Interviewer: The target is the bacterial enzyme D-ribose pyranase: MKKDGILNTNLISEVAAIGHTQYLVIGDAGLPIPKGVNVLDISLTKGVPGFMQVLEAVNEELVSEAYILAEEIKEGNRELETQVHELLKEQPVTYVPHEEFKKLTEEAQVIVRTGETSSFANIILVAGVNF

The starting design is a nanobody: QLQLVESGGGLVQAGGSLRLSCTASGSIYAMGWFRQGPGKEREFVAVIFSVGDFTYYVDSVKGRFTISRDNAKNTLYLQMNSLKSEDTAVYYCAAKLYARHDHYDYWGKGTRVTVSS

This is the structural model for those sequences.
């Protein structure tokens, strides 16, 4: 068993399987899951696991080149937006309207659903190339 | 059906520059350049994404090559500066239609670039 990092074997497997340019989505409890998209639901109870806990764990394991957030996070969840920027400061970000964000998730390789309850707590990670 | 047509290859002296073009039609998630040198496998060079215009380059070309796109002309470019003999290859334009695909869906026929010392 690993001493540190992600313990969830399904999440480890999904992170290892993501290819260059593909989307890994981490979403709050309310994000609609598009029909036919691979979902890994790791929610346990309200607020557990939190969005940032999952993002931090995935960021330790995934090489990503860029990320996408909904525009609405800027007003609806500024504190979370700040935490995301601080964590991913080396990577370019693009904002899209939440409705467009949901359409992009139709292309996701996997959507990881958390127990997060705050608004617009969703991110698309664009996978990079391993060296 | 999507067709990719490369142009701009040729013979150039080391230290010189060359600009490759690739015309494409349709809605595309990502477009990229790959190259295949003599006796080598095809390798990734650069990619540009439709969302956010993100770009990414293999380390060996960073700072020398620039990928860009002119949406009005449906044209992908690769500006290659400070060319070296190891850049000699056939360069292929490629298009990926959907982010979830594990492969590029369409490939051009290639354009030859030869860098002489």
């Amino acid at each position: 068993m690993k001493k540190d990092g992600i313990l969830n074997t399904n999440l480890i497997s999904e992170v290892a399987a993501i290819g260059h340019t593909q989307y890994l989505v981490i979403g709050d409890a309310g994000l609609p899951i598009p029909k036919g998209v691979n979902v890994l639901d790791i929610s346990l109870t309200k607020g557990v696991p939190g969005f940032m806990q999952v993002l931090e764990a995935v960021n330790e394991e995934l090489v990503s080149e860029a990320y996408i957030l909904a525009e609405e996070i800027k007003e609806g969840n500024r504190e979370l937006e700040t935490q995301v920027h601080e964590l991913l400061k080396e990577q370019p970000v693009t904002y899209v309207p939440h409705e467009e964000f949901k359409k992009l998730t139709e292309e996701a390789q996997v959507i990881v659903r958390t127990g997060e309850t705050s608004s617009f707590a969703n991110i698309i990670l664009v996978a990079g190339v391993n060296f | 059906q999507l067709q990719l047509v490369e142009s701009g290859g040729g013979l150039v002296q080391a230290g010189g520059s060359l600009r490759l073009s690739c015309t494409a039609s349709g809605s595309i998630y990502a477009m990229g350049w790959f190259r295949q040198g003599p006796g080598k496998e095809r390798e990734f060079v650069a990619v540009i994404f439709s969302v956010g215009d993100f770009t990414y380059y293999v380390d060996s070309v960073k700072g020398r090559f620039t990928i860009s796109r002119d949406n009005a002309k449906n044209t992908l470019y690769l500006q290659m500066n400070s060319l070296k003999s190891e850049d000699t290859a056939v360069y292929y334009c490629a298009a990926k239609l959907y982010a979830r695909h594990d492969h590029y869906d369409y490939w051009g026929k290639g354009t030859r670039v030869t860098v002489s010392s």

How does it sit on the target?

Designer: The structures and outcomes here are all computed predictions, not measurements. With each chain numbered sequentially, the binder's Tyr29, Phe44, Phe49, Lys96 and Ala99 gather around the target's His20, Thr21 and Tyr23. Binder Arg100 and His101 hydrogen-bond through their backbones to target Gln22, and the arginine forms a salt bridge with target Glu107. Binder Val51, Phe54 and Tyr56 cover a surface that includes the target's Glu65, Ile68 and Thr94.

Interviewer: What does F54M do?

Designer: It is expected to give a stronger binder, and is kept. The phenylalanine rests on target Ala66, Pro92, Val93 and Thr94, while methionine trades Pro92 and Val93 for Ile68. A flexible side chain may suit this setting, but contacts shift elsewhere too, so the cause is uncertain: binder Phe44 gains target Val129, binder Tyr104 gains target His20, and the salt bridge is among the losses.

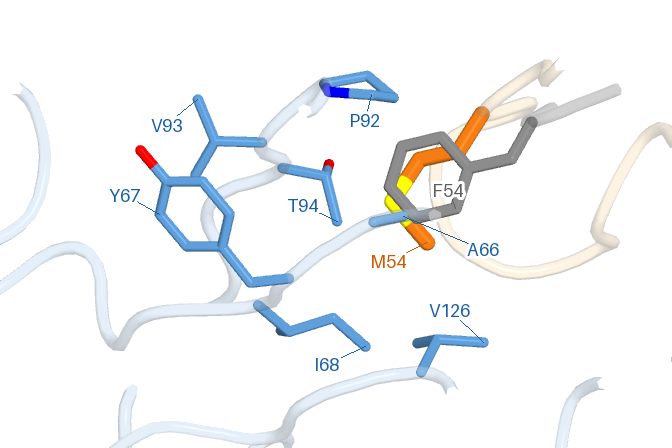
F54M, with the old side chain gray, the new one orange, and target residues including Ala66, Ile68 and Thr94 blue. Throughout, dashed lines are the polar contacts of just the one model drawn; a bond that most other predictions lack is treated as absent in the text.

Interviewer: And Y29H with F49Y?

Designer: The pair is predicted to be beneficial and joins the best design so far. Binder His29 keeps the tyrosine's hydrogen bond to the target's Thr21 backbone and its contact with Tyr23, though it no longer packs against Thr21. Binder Tyr49 still lies against target Thr21 and Val126 and adds a hydrogen bond to Glu65. A hydroxyl meeting a carboxylate is a plausible gain, but neither edit is tested alone.

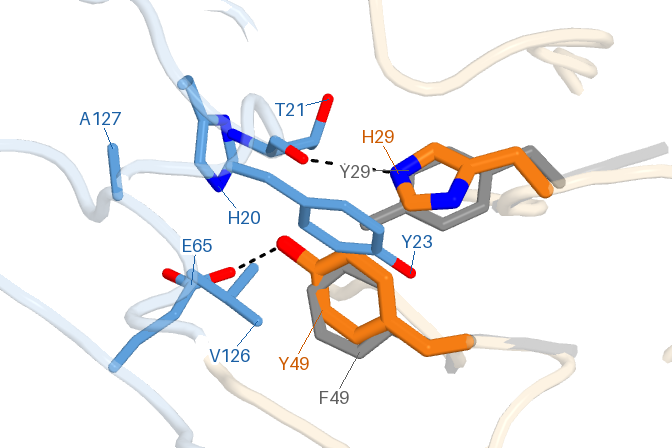
Y29H and F49Y beside target Thr21, Tyr23, Glu65 and Val126.

Interviewer: What about G52K?

Designer: That variant is far less likely to bind, by the model. Binder Gly52 only grazes target Thr94, and with lysine there is no reliable placement of the nanobody. Glycine may allow a backbone turn or a close approach that a long side chain prevents.

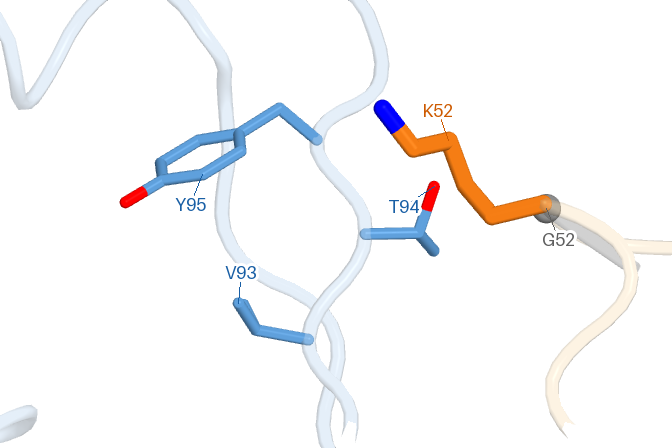
G52K laid onto the earlier pose, near target Val93, Thr94 and Tyr95.

Interviewer: How do K96N and R100S fare together?

Designer: A much weaker binder is expected. Beforehand, binder Lys96 hydrogen-bonds to the target's Thr21 and His20 backbone, and binder Arg100 to the target's Gln22 and Glu106 backbone. The shorter replacements may fall short of those partners, but the modelled complex is too uncertain to tell.

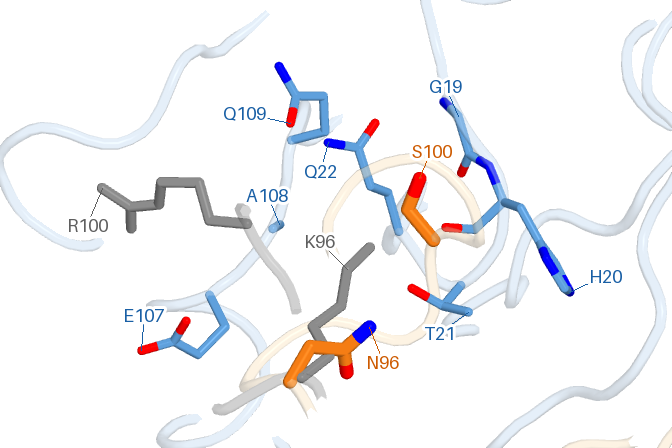
K96N and R100S laid onto the earlier pose, near target His20, Thr21, Gln22 and Glu107.

Interviewer: And R100S paired with G52D?

Designer: This is predicted to be strongly deleterious, with no dependable pose. Aspartate puts a charge where the binder's glycine skims target Thr94, and serine removes the long side chain that reaches the target's Glu106 backbone. Either could be responsible.

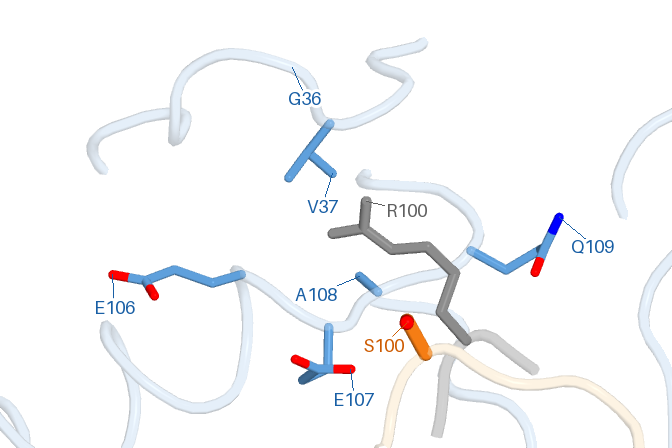
R100S laid onto the earlier pose, near target Glu106, Glu107 and Gln109.

Interviewer: What happens with A99Y and H101S?

Designer: By the model, binding becomes far less likely. Binder Ala99 sits against target Tyr23, and the binder's His101 backbone bonds to target Gln22. The variant has no clear position. Tyrosine may crowd a space suited to a methyl group, or serine may change the loop's shape.

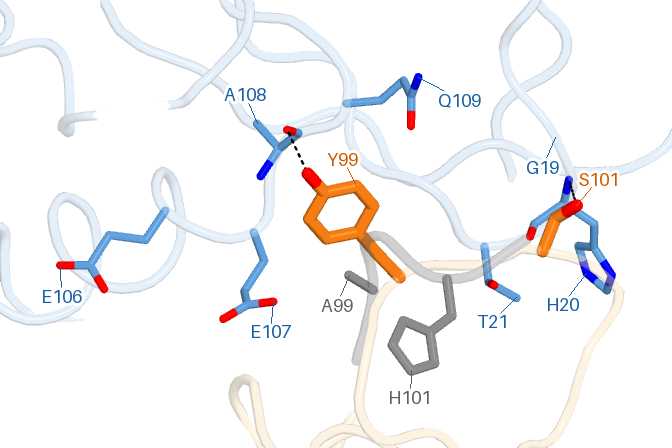
A99Y and H101S with target His20, Thr21 and Glu107.

Interviewer: What about G52N with R100Y?

Designer: It is expected to be a far weaker binder, and its contacts cannot be trusted. Asparagine adds bulk beside target Thr94, while tyrosine replaces a positive group near the target's acidic Glu106 and Glu107. The effects cannot be separated.

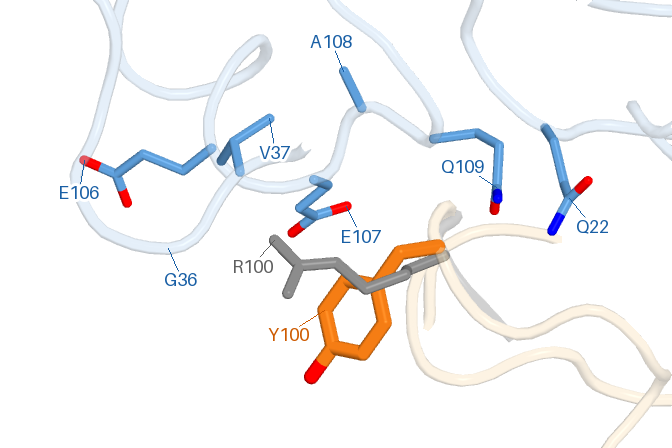
R100Y with target Gln22, Glu106 and Glu107.

Interviewer: And Y49W with G52K?

Designer: The prediction is strongly deleterious, without a settled complex. Tryptophan lacks the hydroxyl that binder Tyr49 offers target Glu65. However, G52K does comparable damage alone, so this step says little about tryptophan.

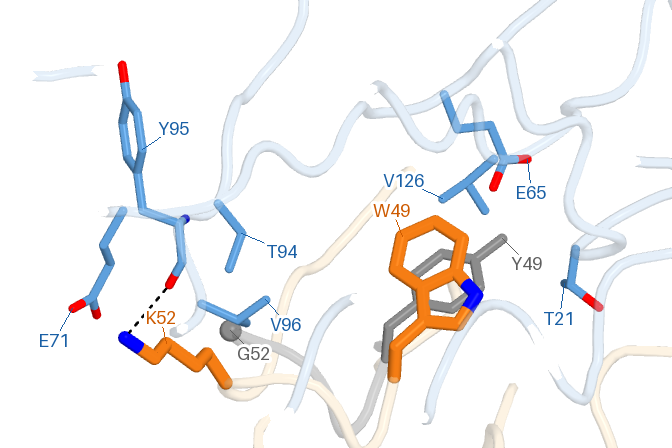
Y49W and G52K with target Thr21, Glu65, Thr94 and Val126.

Interviewer: What do H29F and V51I do?

Designer: They make the design much less likely to bind, by the model. Binder Phe29 lies against target Thr21 and Tyr23 but cannot make histidine's hydrogen bond to the Thr21 backbone. Binder Ile51 keeps valine's contacts with target Ile68 and Leu104 and adds Val96, while binder Arg100 loses its bond to target Glu106. The extra packing apparently fails to make up for the lost polar contacts.

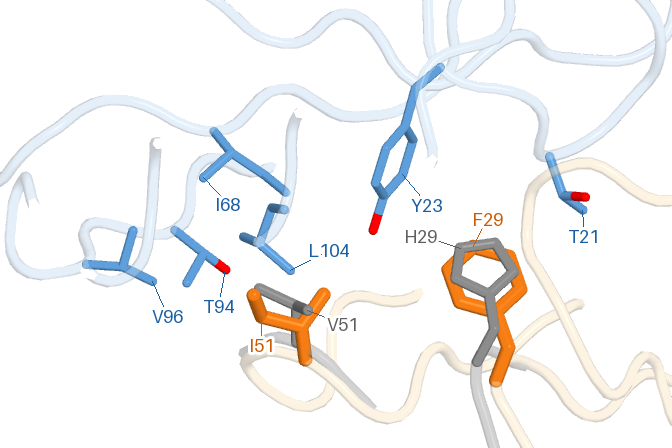
H29F and V51I with target Thr21, Tyr23, Ile68, Val96 and Leu104.

Interviewer: How about M54E?

Designer: A far weaker binder is expected, with no convincing placement. Binder Met54 touches target Ala66, Ile68 and Thr94. Burying a carboxylate against that largely nonpolar patch would probably cost its hydration with little in return.

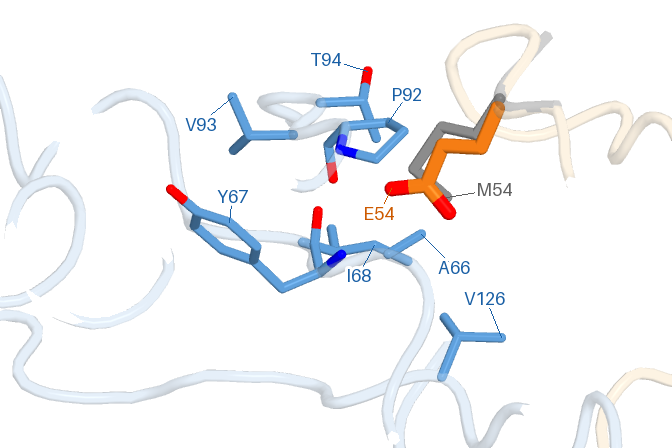
M54E laid onto the earlier pose, near target Ala66, Ile68 and Thr94.

Interviewer: And M54F with T55I?

Designer: This step is predicted to be beneficial, and both edits carry forward. Binder Phe54 holds methionine's contacts, including target Ile68, which it missed at the start, and regains Pro92 and Val93. Binder Thr55 brushes target Pro92, whereas isoleucine has no lasting contact. Binder Tyr56 also meets target Val129, and binder Arg100 bonds backbone to backbone with target Glu107. Since F54M helped earlier, the preference here seems to depend on the surrounding residues.

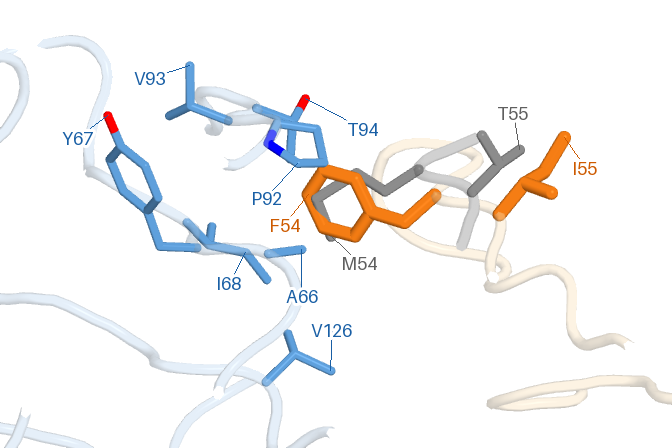
M54F and T55I with target Ala66, Ile68, Pro92, Val93 and Thr94.

Interviewer: What does K96A do?

Designer: The model makes it far less likely to bind and cannot place it reliably. Alanine cannot supply lysine's hydrogen bonds to the target's His20 backbone and Thr21. As a lone edit, it suggests that the lysine is an anchor.

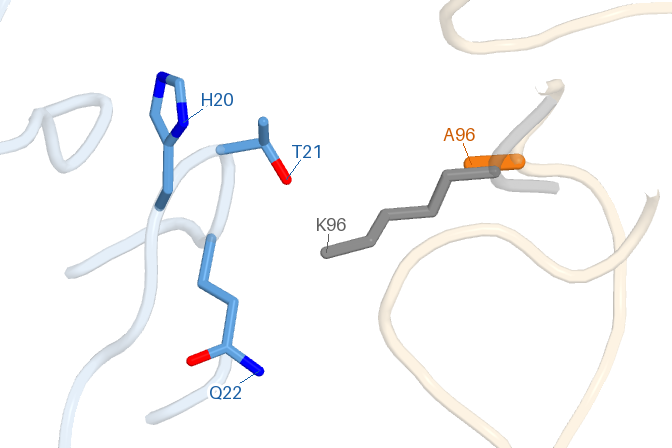
K96A laid onto the earlier pose, near target His20, Thr21 and Gln22.

Interviewer: And H29F on its own?

Designer: It is predicted to be strongly deleterious, leaving the pose unresolved. Histidine and tyrosine at this binder position both hydrogen-bond to the target's Thr21 backbone, and phenylalanine cannot. A ring against target Tyr23 is probably not enough without a donor.

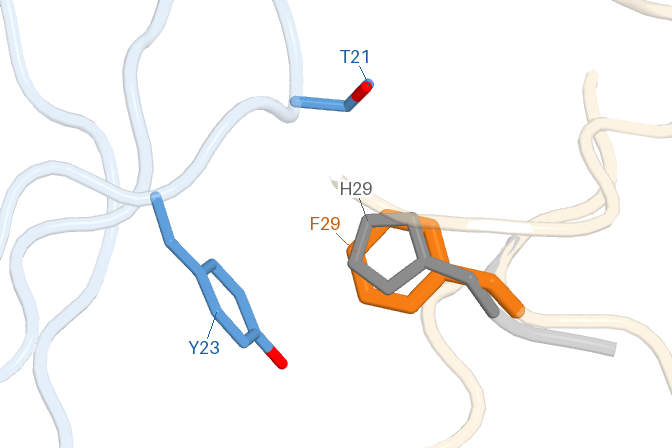
H29F with target Thr21 and Tyr23.

Interviewer: What about V47H with F54Y?

Designer: That is expected to be a much weaker binder, with no trustworthy arrangement. Binder Val47 lightly touches target His20, Thr21 and Glu65, where histidine may be too large. Tyrosine may instead force a hydroxyl into the patch around target Ala66 and Pro92 that phenylalanine covers.

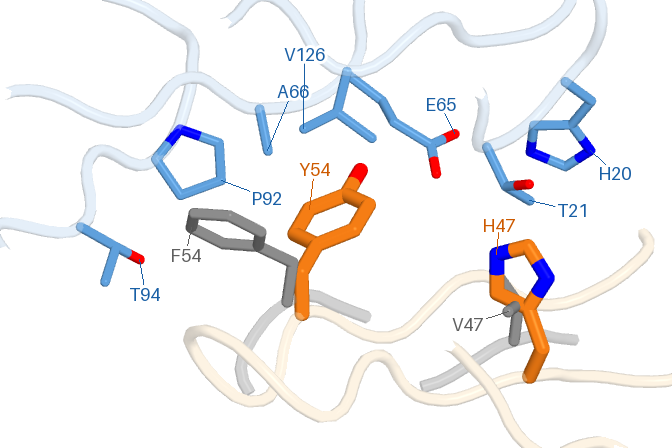
V47H and F54Y with target His20, Glu65, Ala66 and Pro92.

Interviewer: How do I55T and D102T fare?

Designer: The variant is more likely to bind, by the model, and becomes the best design so far. Binder position 55 has no persistent target contact either way, and binder Thr102, like the aspartate, only skims target Gln22. The contacts do not explain the gain.

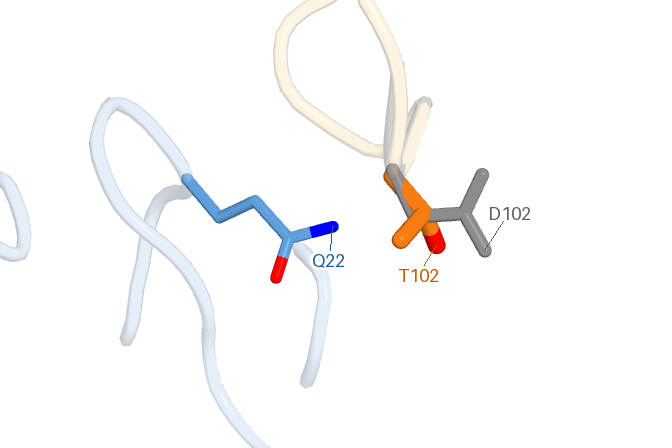
D102T beside target Gln22.

Interviewer: And Y49R with F54M?

Designer: Together they are predicted to be strongly deleterious, and the new contacts are unclear. Arginine could in principle pair with target Glu65, but it removes the ring lying on Thr21 and Val126. Methionine is tolerated in earlier designs, which casts suspicion on arginine without isolating it.

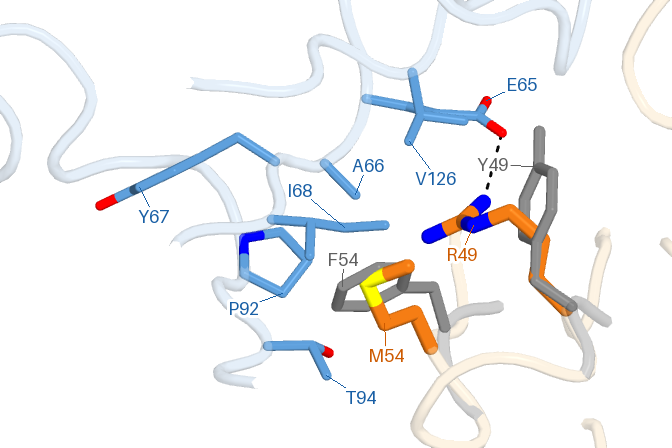
Y49R and F54M with target Glu65, Ile68, Thr94 and Val126.

Interviewer: What happens with G52S and H101W?

Designer: A far weaker binder is expected, with no well-defined pose. Serine adds a side chain beside target Thr94, and tryptophan might displace the binder backbone that bonds to target Gln22. Either edit could account for it.

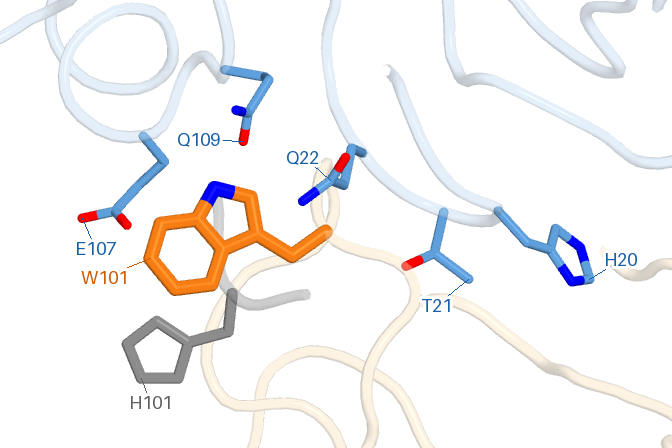
H101W laid onto the earlier pose, near target His20, Gln22 and Glu107.

Interviewer: Which design is best overall?

Designer: The one that differs from the start by Y29H, F49Y and D102T. It has a confidently modelled interface and is expected to be a much stronger binder than the start.

Its sequence is: QLQLVESGGGLVQAGGSLRLSCTASGSIHAMGWFRQGPGKEREFVAVIYSVGDFTYYVDSVKGRFTISRDNAKNTLYLQMNSLKSEDTAVYYCAAKLYARHTHYDYWGKGTRVTVSS

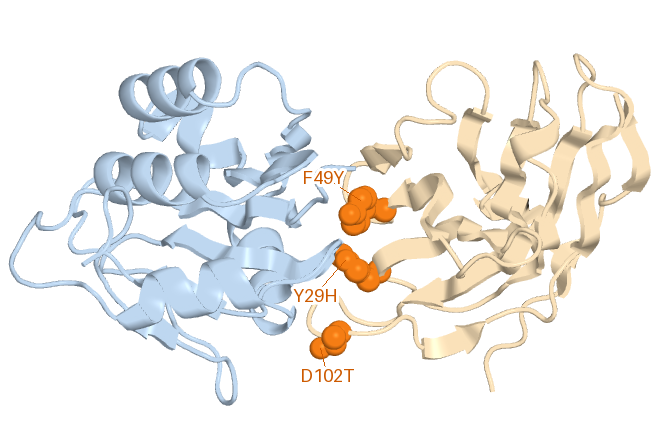
The final complex, with the target pale blue, the binder pale orange, and side chains that differ from the start as orange spheres.

Interviewer: So what does this target want from a binder?

Designer: The predictions favor hydrogen-bond donors facing target His20 and Thr21, supplied by binder Lys96 and His29. They favor tyrosine at binder position 49, with its ring on target Val126 and its hydroxyl at Glu65. The surface around target Ile68 suits nonpolar side chains: binder Val51 and, depending on context, Phe54 or Met54. The binder's loop from Tyr98 to His101 fits target Gln22, Tyr23 and Glu107, and seems best kept, although it is only edited in pairs.

They disfavor removing the donor at binder position 29, shortening Lys96, placing a negative charge at 54, and replacing Gly52, where lysine gives the only isolated evidence.